Student: The site has a phenylalanine on one strand and a tyrosine on a nearby loop. What protein is this?

Tutor: It is 2-isopropylmalate synthase from Pasteurellaceae, possibly just one domain. All structures and binding effects here come from evaluating computer models, not from measurement.

Student: The target sequence is: MFDYDLEALAFIDMQQGDEDRLVLDKLSAHSTKEYPATAFVQLQLDGEKLSTSSIGGNGPVDAVYNAILNLTGLNIKMSHYHLTAKGEGAEALGQVDIVVEHEGRKFHGVGLATDIVESSALALVHAINAIYRAHRVADIKHYKAVGA

The starting minibinder is: SEEEEEEAEEEEEIRVMAELAKKMLEEFQKEFSGEFLEELEKAFEELMKFKNASADEFFEEFKKFDEKFHELFRRAKAQ

Predicted starting complex, target first:
């Protein structure tokens, strides 16, 4: 009973810690026809602030994506990107839907903002958090097998 | 400590932005000289006045520098 109680508490604690690990804090990206995109990105990973920059890529979304991927160190391949207008009127939002591949699995990300670059960054952050959740679920299954 | 980590994170945030701004200035110098370069150099100097400010204050000034860079690069290319 005592050992069971400790394992149950650890399992519950891991489930309750299933919040988003990655949060977008600050974003600046610019490009012109004449110069490659520049980007500065600040993220929080488990509450720790991480900052990076990039120059280059095929526009501001690409520059931001390179910056975010460099910070995470994850091997991610983009397989789909789709932009949809949401709502009507002066405050319409842009929704970005992406599909990324990581270790042979596909993960969907969704971002919603008035600025398309921000929506794109949020979509990637969302997909990365889905990857982190998949890693956490695998760890929980391994831990429970020991307790059986 | 958490205070030391937050101070280091804030200093790193400013360092990353300052290094990006410096790289942008260096890239501009490779192609252009004269009054456009002088104007960008002044914008860089204005940004660096905030090096000891908060990271949030530096970020607001960095965005101004970034906009100015792209404006000047476009104008210089049009000549």

How do they meet?

Tutor: The binder's first and third helices lie across the target's strands and that loop. Each step alters the working design, the best one so far.

Student: Judge Glu13Val in the binder's first helix: does binding drop?

Tutor: Yes, it is predicted to drop sharply. Glu13 forms a salt bridge with the target's Lys26 and a hydrogen bond with Gln42. Valine can make neither, and no reliable bound arrangement emerges. Its branching near the backbone may also suit the helix poorly.

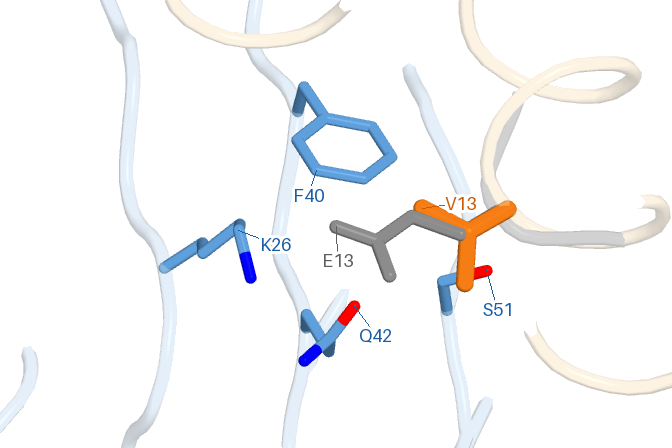
Glu13Val beside Lys26, Phe40, Gln42 and Ser51, with the old side chain gray, the new one orange and target residues blue. Here and below, any dashes link polar atoms that lie close in one sampled model; the description keeps to bonds found in a majority of the models.

Student: I'm thinking about Leu20Thr/His70Ser. Worth it?

Tutor: Probably not; predicted binding falls steeply. Leu20, in the first helix, rests on the target's Ser53 and Ile55, while His70, in the third, meets His30, Ser31, Thr32 and Thr38. Both replacements are smaller and may leave gaps. The complex becomes uncertain, and either change could be responsible.

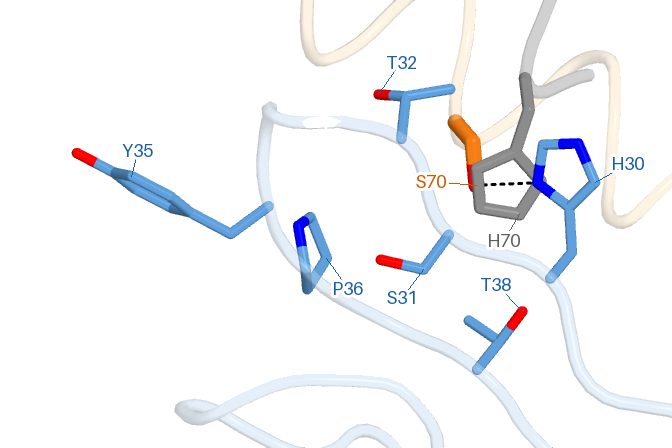
His70Ser near the target's His30, Thr32 and Thr38.

Student: Is Phe69Tyr something I'd regret ordering, binding-wise?

Tutor: Probably; modelled binding gets worse. Phe69, in the third helix, lies against the target's Tyr35. Tyrosine only grazes that ring, and the binder's Phe73 loses contact with Glu34. The added hydroxyl seems to disturb the fit along the loop.

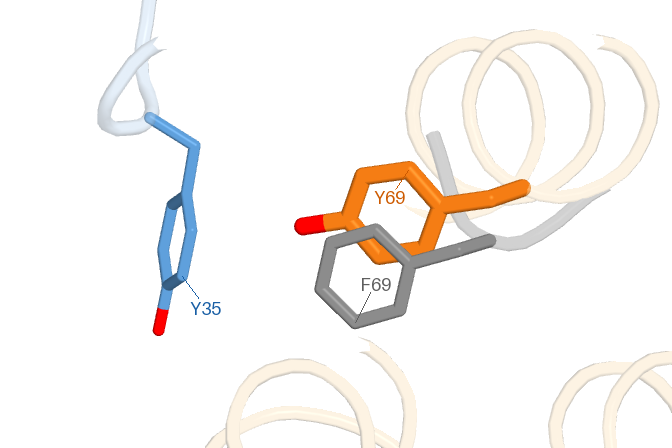
Phe69Tyr beside the target's Tyr35.

Student: Assess Phe59Tyr/Phe73Tyr, both in the third helix. Does binding fall?

Tutor: Yes, it is expected to. Phe59 covers the target's Lys26, Ser28 and Phe40, and tyrosine loses Ser28. Tyr73 keeps the contacts with Glu34 and Tyr35 and adds a hydrogen bond to Glu34's backbone. A new bond does not guarantee a gain, though the two effects cannot be separated. We keep the starting design.

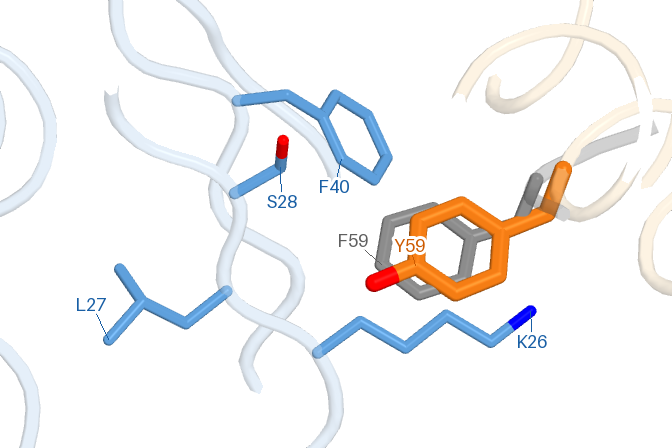
Phe59Tyr with the target's Lys26, Leu27, Ser28 and Phe40.

Student: Would Lys63Leu be worth making?

Tutor: Probably not; a large loss of binding is predicted. Lys63, also in the third helix, only brushes the target's Ser28, yet with leucine the binder has no dependable placement. So light a contact does not explain the result.

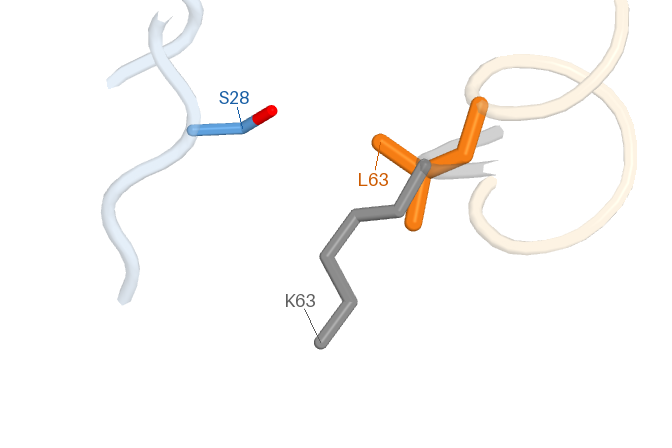
Lys63Leu near the target's Ser28.

Student: Would I regret Met17Phe/Glu27Arg in the first helix?

Tutor: Probably; computed binding is far weaker, with no convincing docked structure. Met17 leans on the target's Phe40, and Glu27 on Tyr35. A rigid ring may not fit where flexible methionine does, and arginine both lengthens the side chain and reverses its charge. Either could matter.

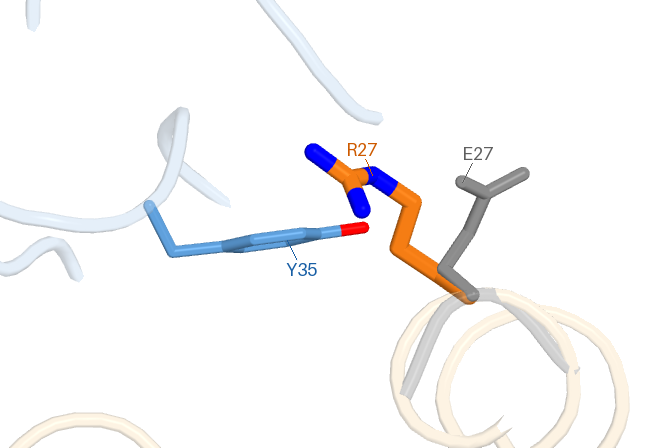
Glu27Arg beside the target's Tyr35, with the variant overlaid on the earlier design's pose.

Student: Judge Glu5Lys/Glu13Ala: does binding drop?

Tutor: No, it climbs greatly in the prediction. Glu5, early in the first helix, has no stable partner, whereas Lys5 reaches the target's Glu48. A positive charge plausibly helps there, since the binder's Glu9 also lies near that acid. Ala13 gives up the bonds to Lys26 and Gln42 and lightly touches Phe40, Gln42 and Ser51, while the binder's Val16 gains Ser53. Neither change can take sole credit, but the salt bridge at position 13 is dispensable in this pair. Both enter the working design.

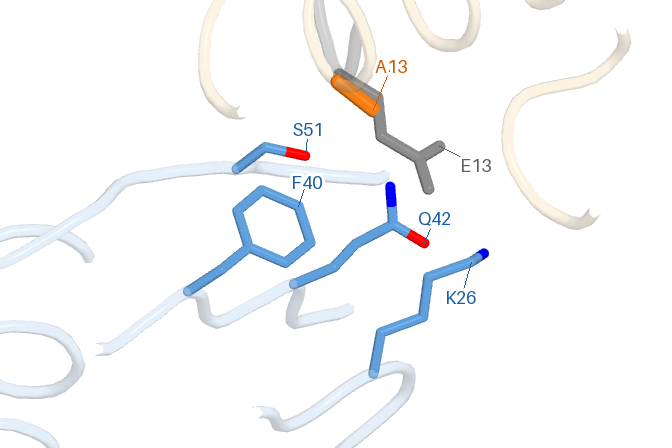
Glu13Ala among the target's Lys26, Phe40, Gln42 and Ser51.

Student: I'm considering Phe59Val/Glu67Asp in the third helix. Worthwhile?

Tutor: Probably not; binding is predicted to fall a long way, and the placement becomes unreliable. Phe59 now spans the target's Lys26, Leu27, Ser28 and Phe40, and Glu67 rests on His30. Valine probably cannot cover what the ring does, but the shorter aspartate may contribute too.

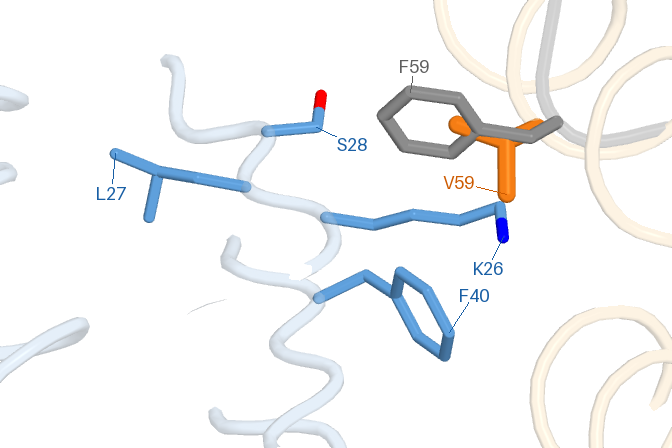
Phe59Val near the target's Lys26, Leu27, Ser28 and Phe40, superimposed on the earlier design's pose.

Student: Is Glu67Ala an order I'd regret?

Tutor: Not really; predicted binding is about the same. Alanine keeps only a faint touch on the target's His30, so glutamate's fuller contact apparently adds little. With no gain, Glu67 stays.

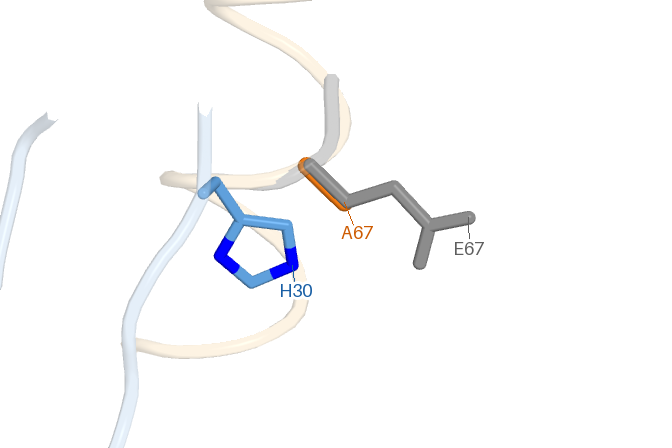
Glu67Ala beside the target's His30.

Student: Weigh up Glu10Asn/Glu67Ala. Does binding decline?

Tutor: No, it holds roughly steady in the model. Position 10, in the first helix, skims the target's Lys49 with either side chain, and Ala67 again loosens the contact with His30. Both acids look peripheral. Neither change is kept.

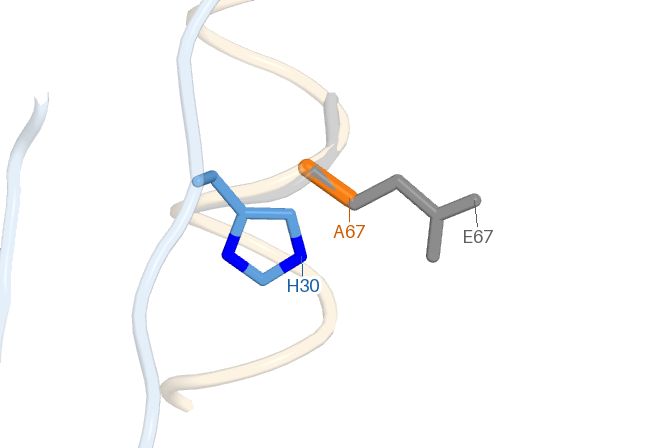
Glu67Ala, from the paired variant, near the target's His30.

Student: What about His70Tyr? Worth it?

Tutor: Probably not; expected binding drops heavily. Tyrosine keeps histidine's contacts with the target's His30, Ser31, Thr32 and Tyr35 and its hydrogen bond to Thr38. It even bonds to His30's backbone, and the binder's Leu20 gains Thr38. But the binder's Asp66 loses its hydrogen bond to Thr38, Lys63 leaves Ser28, and Arg74 leaves Glu34. The larger ring may fit at its neighbors' expense.

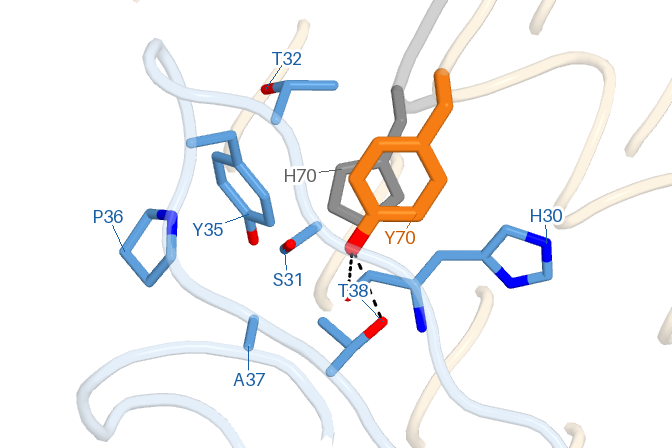
His70Tyr among the target's His30, Ser31, Thr32, Tyr35 and Thr38.

Student: Would I regret ordering Glu27Asp?

Tutor: No, it improves predicted binding. Glutamate simply lies against the target's Tyr35, while aspartate keeps that contact and adds a hydrogen bond. Being one carbon shorter probably positions the carboxylate better for tyrosine's hydroxyl. The binder's His70 loses its contact with Tyr35, but the balance is favorable, and Asp27 joins the working design.

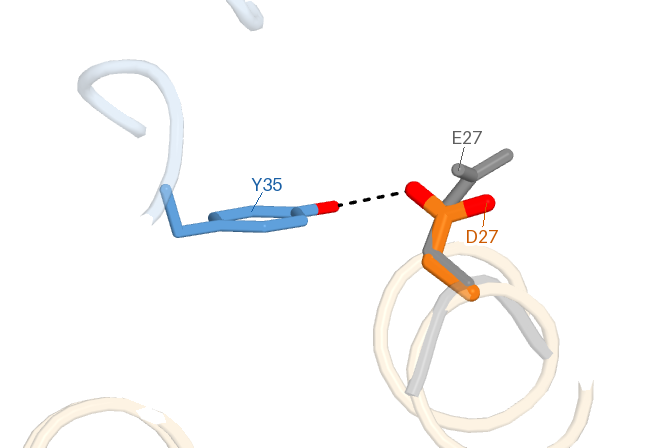
Glu27Asp beside the target's Tyr35.

Student: Judge Glu67Thr: does binding weaken?

Tutor: No, the computed binding hardly moves. Like alanine, threonine makes only glancing contact with the target's His30, again suggesting that position 67 bears little load. We keep glutamate.

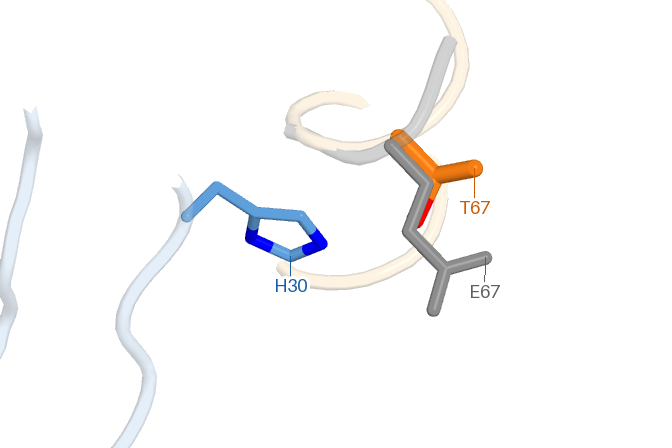
Glu67Thr near the target's His30.

Student: Is Val16His/His70Asn worth a try?

Tutor: Probably not; the prediction is much weaker binding, without a trustworthy complex. Val16, in the first helix, nestles against the target's Phe40, Thr52 and Ser53, where a larger, polar histidine may not fit. Asparagine may fail to reproduce His70's contacts with His30, Thr32 and Thr38. The blame cannot be divided.

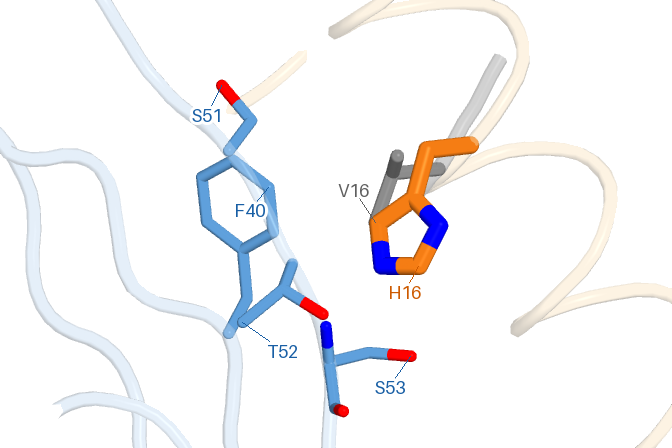
Val16His near the target's Phe40, Ser51, Thr52 and Ser53, laid onto the earlier design's pose.

Student: Binding-wise, would I regret Ala13Gly?

Tutor: Probably; modelled binding gets far worse, and the binder finds no clear position. Alanine's light contacts with the target's Phe40, Gln42 and Ser51 seem too small to explain that. Helix stability may matter: glutamate and alanine favor helices, while valine and especially glycine do so less. That would fit all four residues seen here.

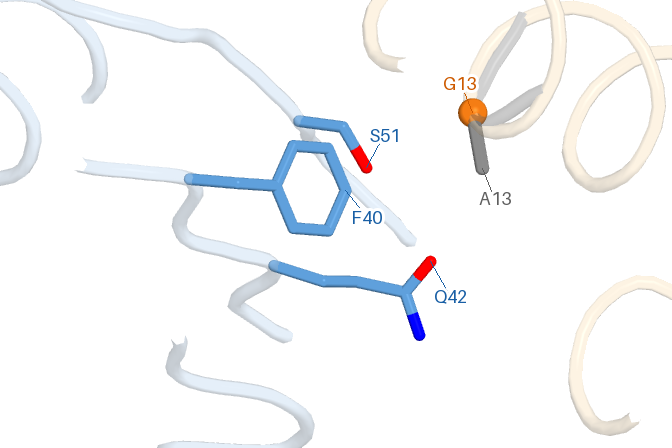
Ala13Gly near the target's Phe40, Gln42 and Ser51.

Student: Assess Asp56Gly in the third helix: does binding drop?

Tutor: No, it is predicted to stay about level. Asp56 forms a salt bridge with the target's Lys26, which glycine scarcely reaches. The pair may be exposed to water, which would reduce its value. Asp56 stays, since nothing is gained.

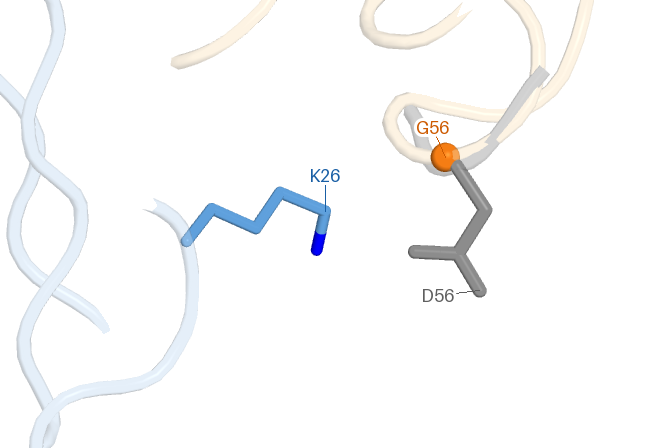
Asp56Gly beside the target's Lys26.

Student: I'm thinking about Asp66His, in the same helix. Worth it?

Tutor: Probably, yes. A gain in binding is predicted. Aspartate hydrogen-bonds to the target's His30 and Thr38. Histidine gives up the His30 bond but bonds to Ser28 and to both the side chain and backbone of Thr38, while lying against Ser28, Ala29, His30 and Thr38. The binder's Phe62 also gains Ser28, although Arg74 loses Glu34. A flat ring that can donate and accept hydrogen bonds seems well suited to these polar strands, and we keep it.

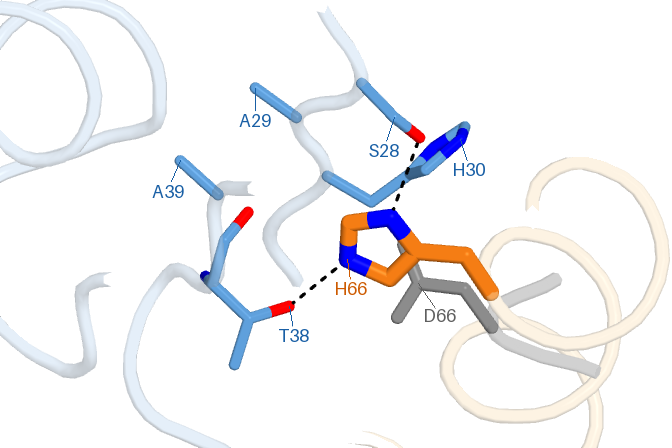
Asp66His among the target's Ser28, Ala29, His30, Thr38 and Ala39.

Student: Which design comes out best overall?

Tutor: The one carrying Glu5Lys/Glu13Ala/Glu27Asp/Asp66His. It is predicted to bind far better than the start, with a confidently modelled interface.

Its sequence is: SEEEKEEAEEEEAIRVMAELAKKMLEDFQKEFSGEFLEELEKAFEELMKFKNASADEFFEEFKKFHEKFHELFRRAKAQ

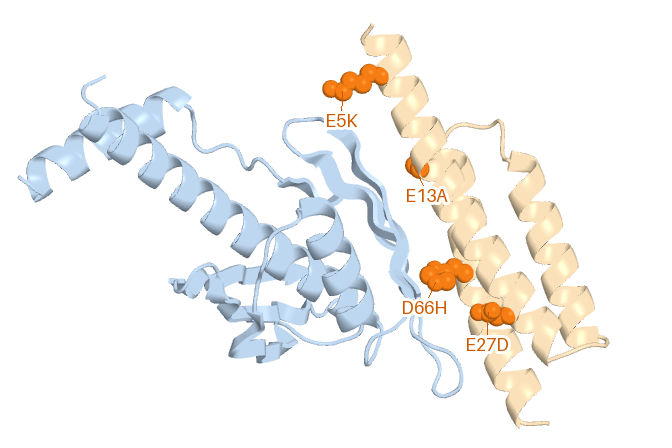
The whole final complex, with the target pale blue, the binder pale orange and side chains that differ from the start as orange spheres.

Student: So what does this target want from a binder?

Tutor: The predictions favor nonpolar cover over the strands: the binder's Val16, Met17, Phe59 and Phe62 around the target's Phe40, and Leu20 against Ile55. That rests on contacts and paired changes, so individual contributions are uncertain.

They favor histidines at binder positions 66 and 70, hydrogen-bonding to the target's Thr38. For the target's Tyr35, they favor phenylalanine at 69 and a short, hydrogen-bonding aspartate at 27. Lysine at 5, near the target's Glu48, is favored together with small, helix-friendly alanine at 13.

They argue against valine or glycine at 13, leucine at 63, and tyrosine at 69 or 70. Binder positions 10, 56 and 67 look more forgiving. Overall, the predictions favor side chains that fit closely without disturbing their neighbors, and an extra hydrogen bond or salt bridge is not enough by itself.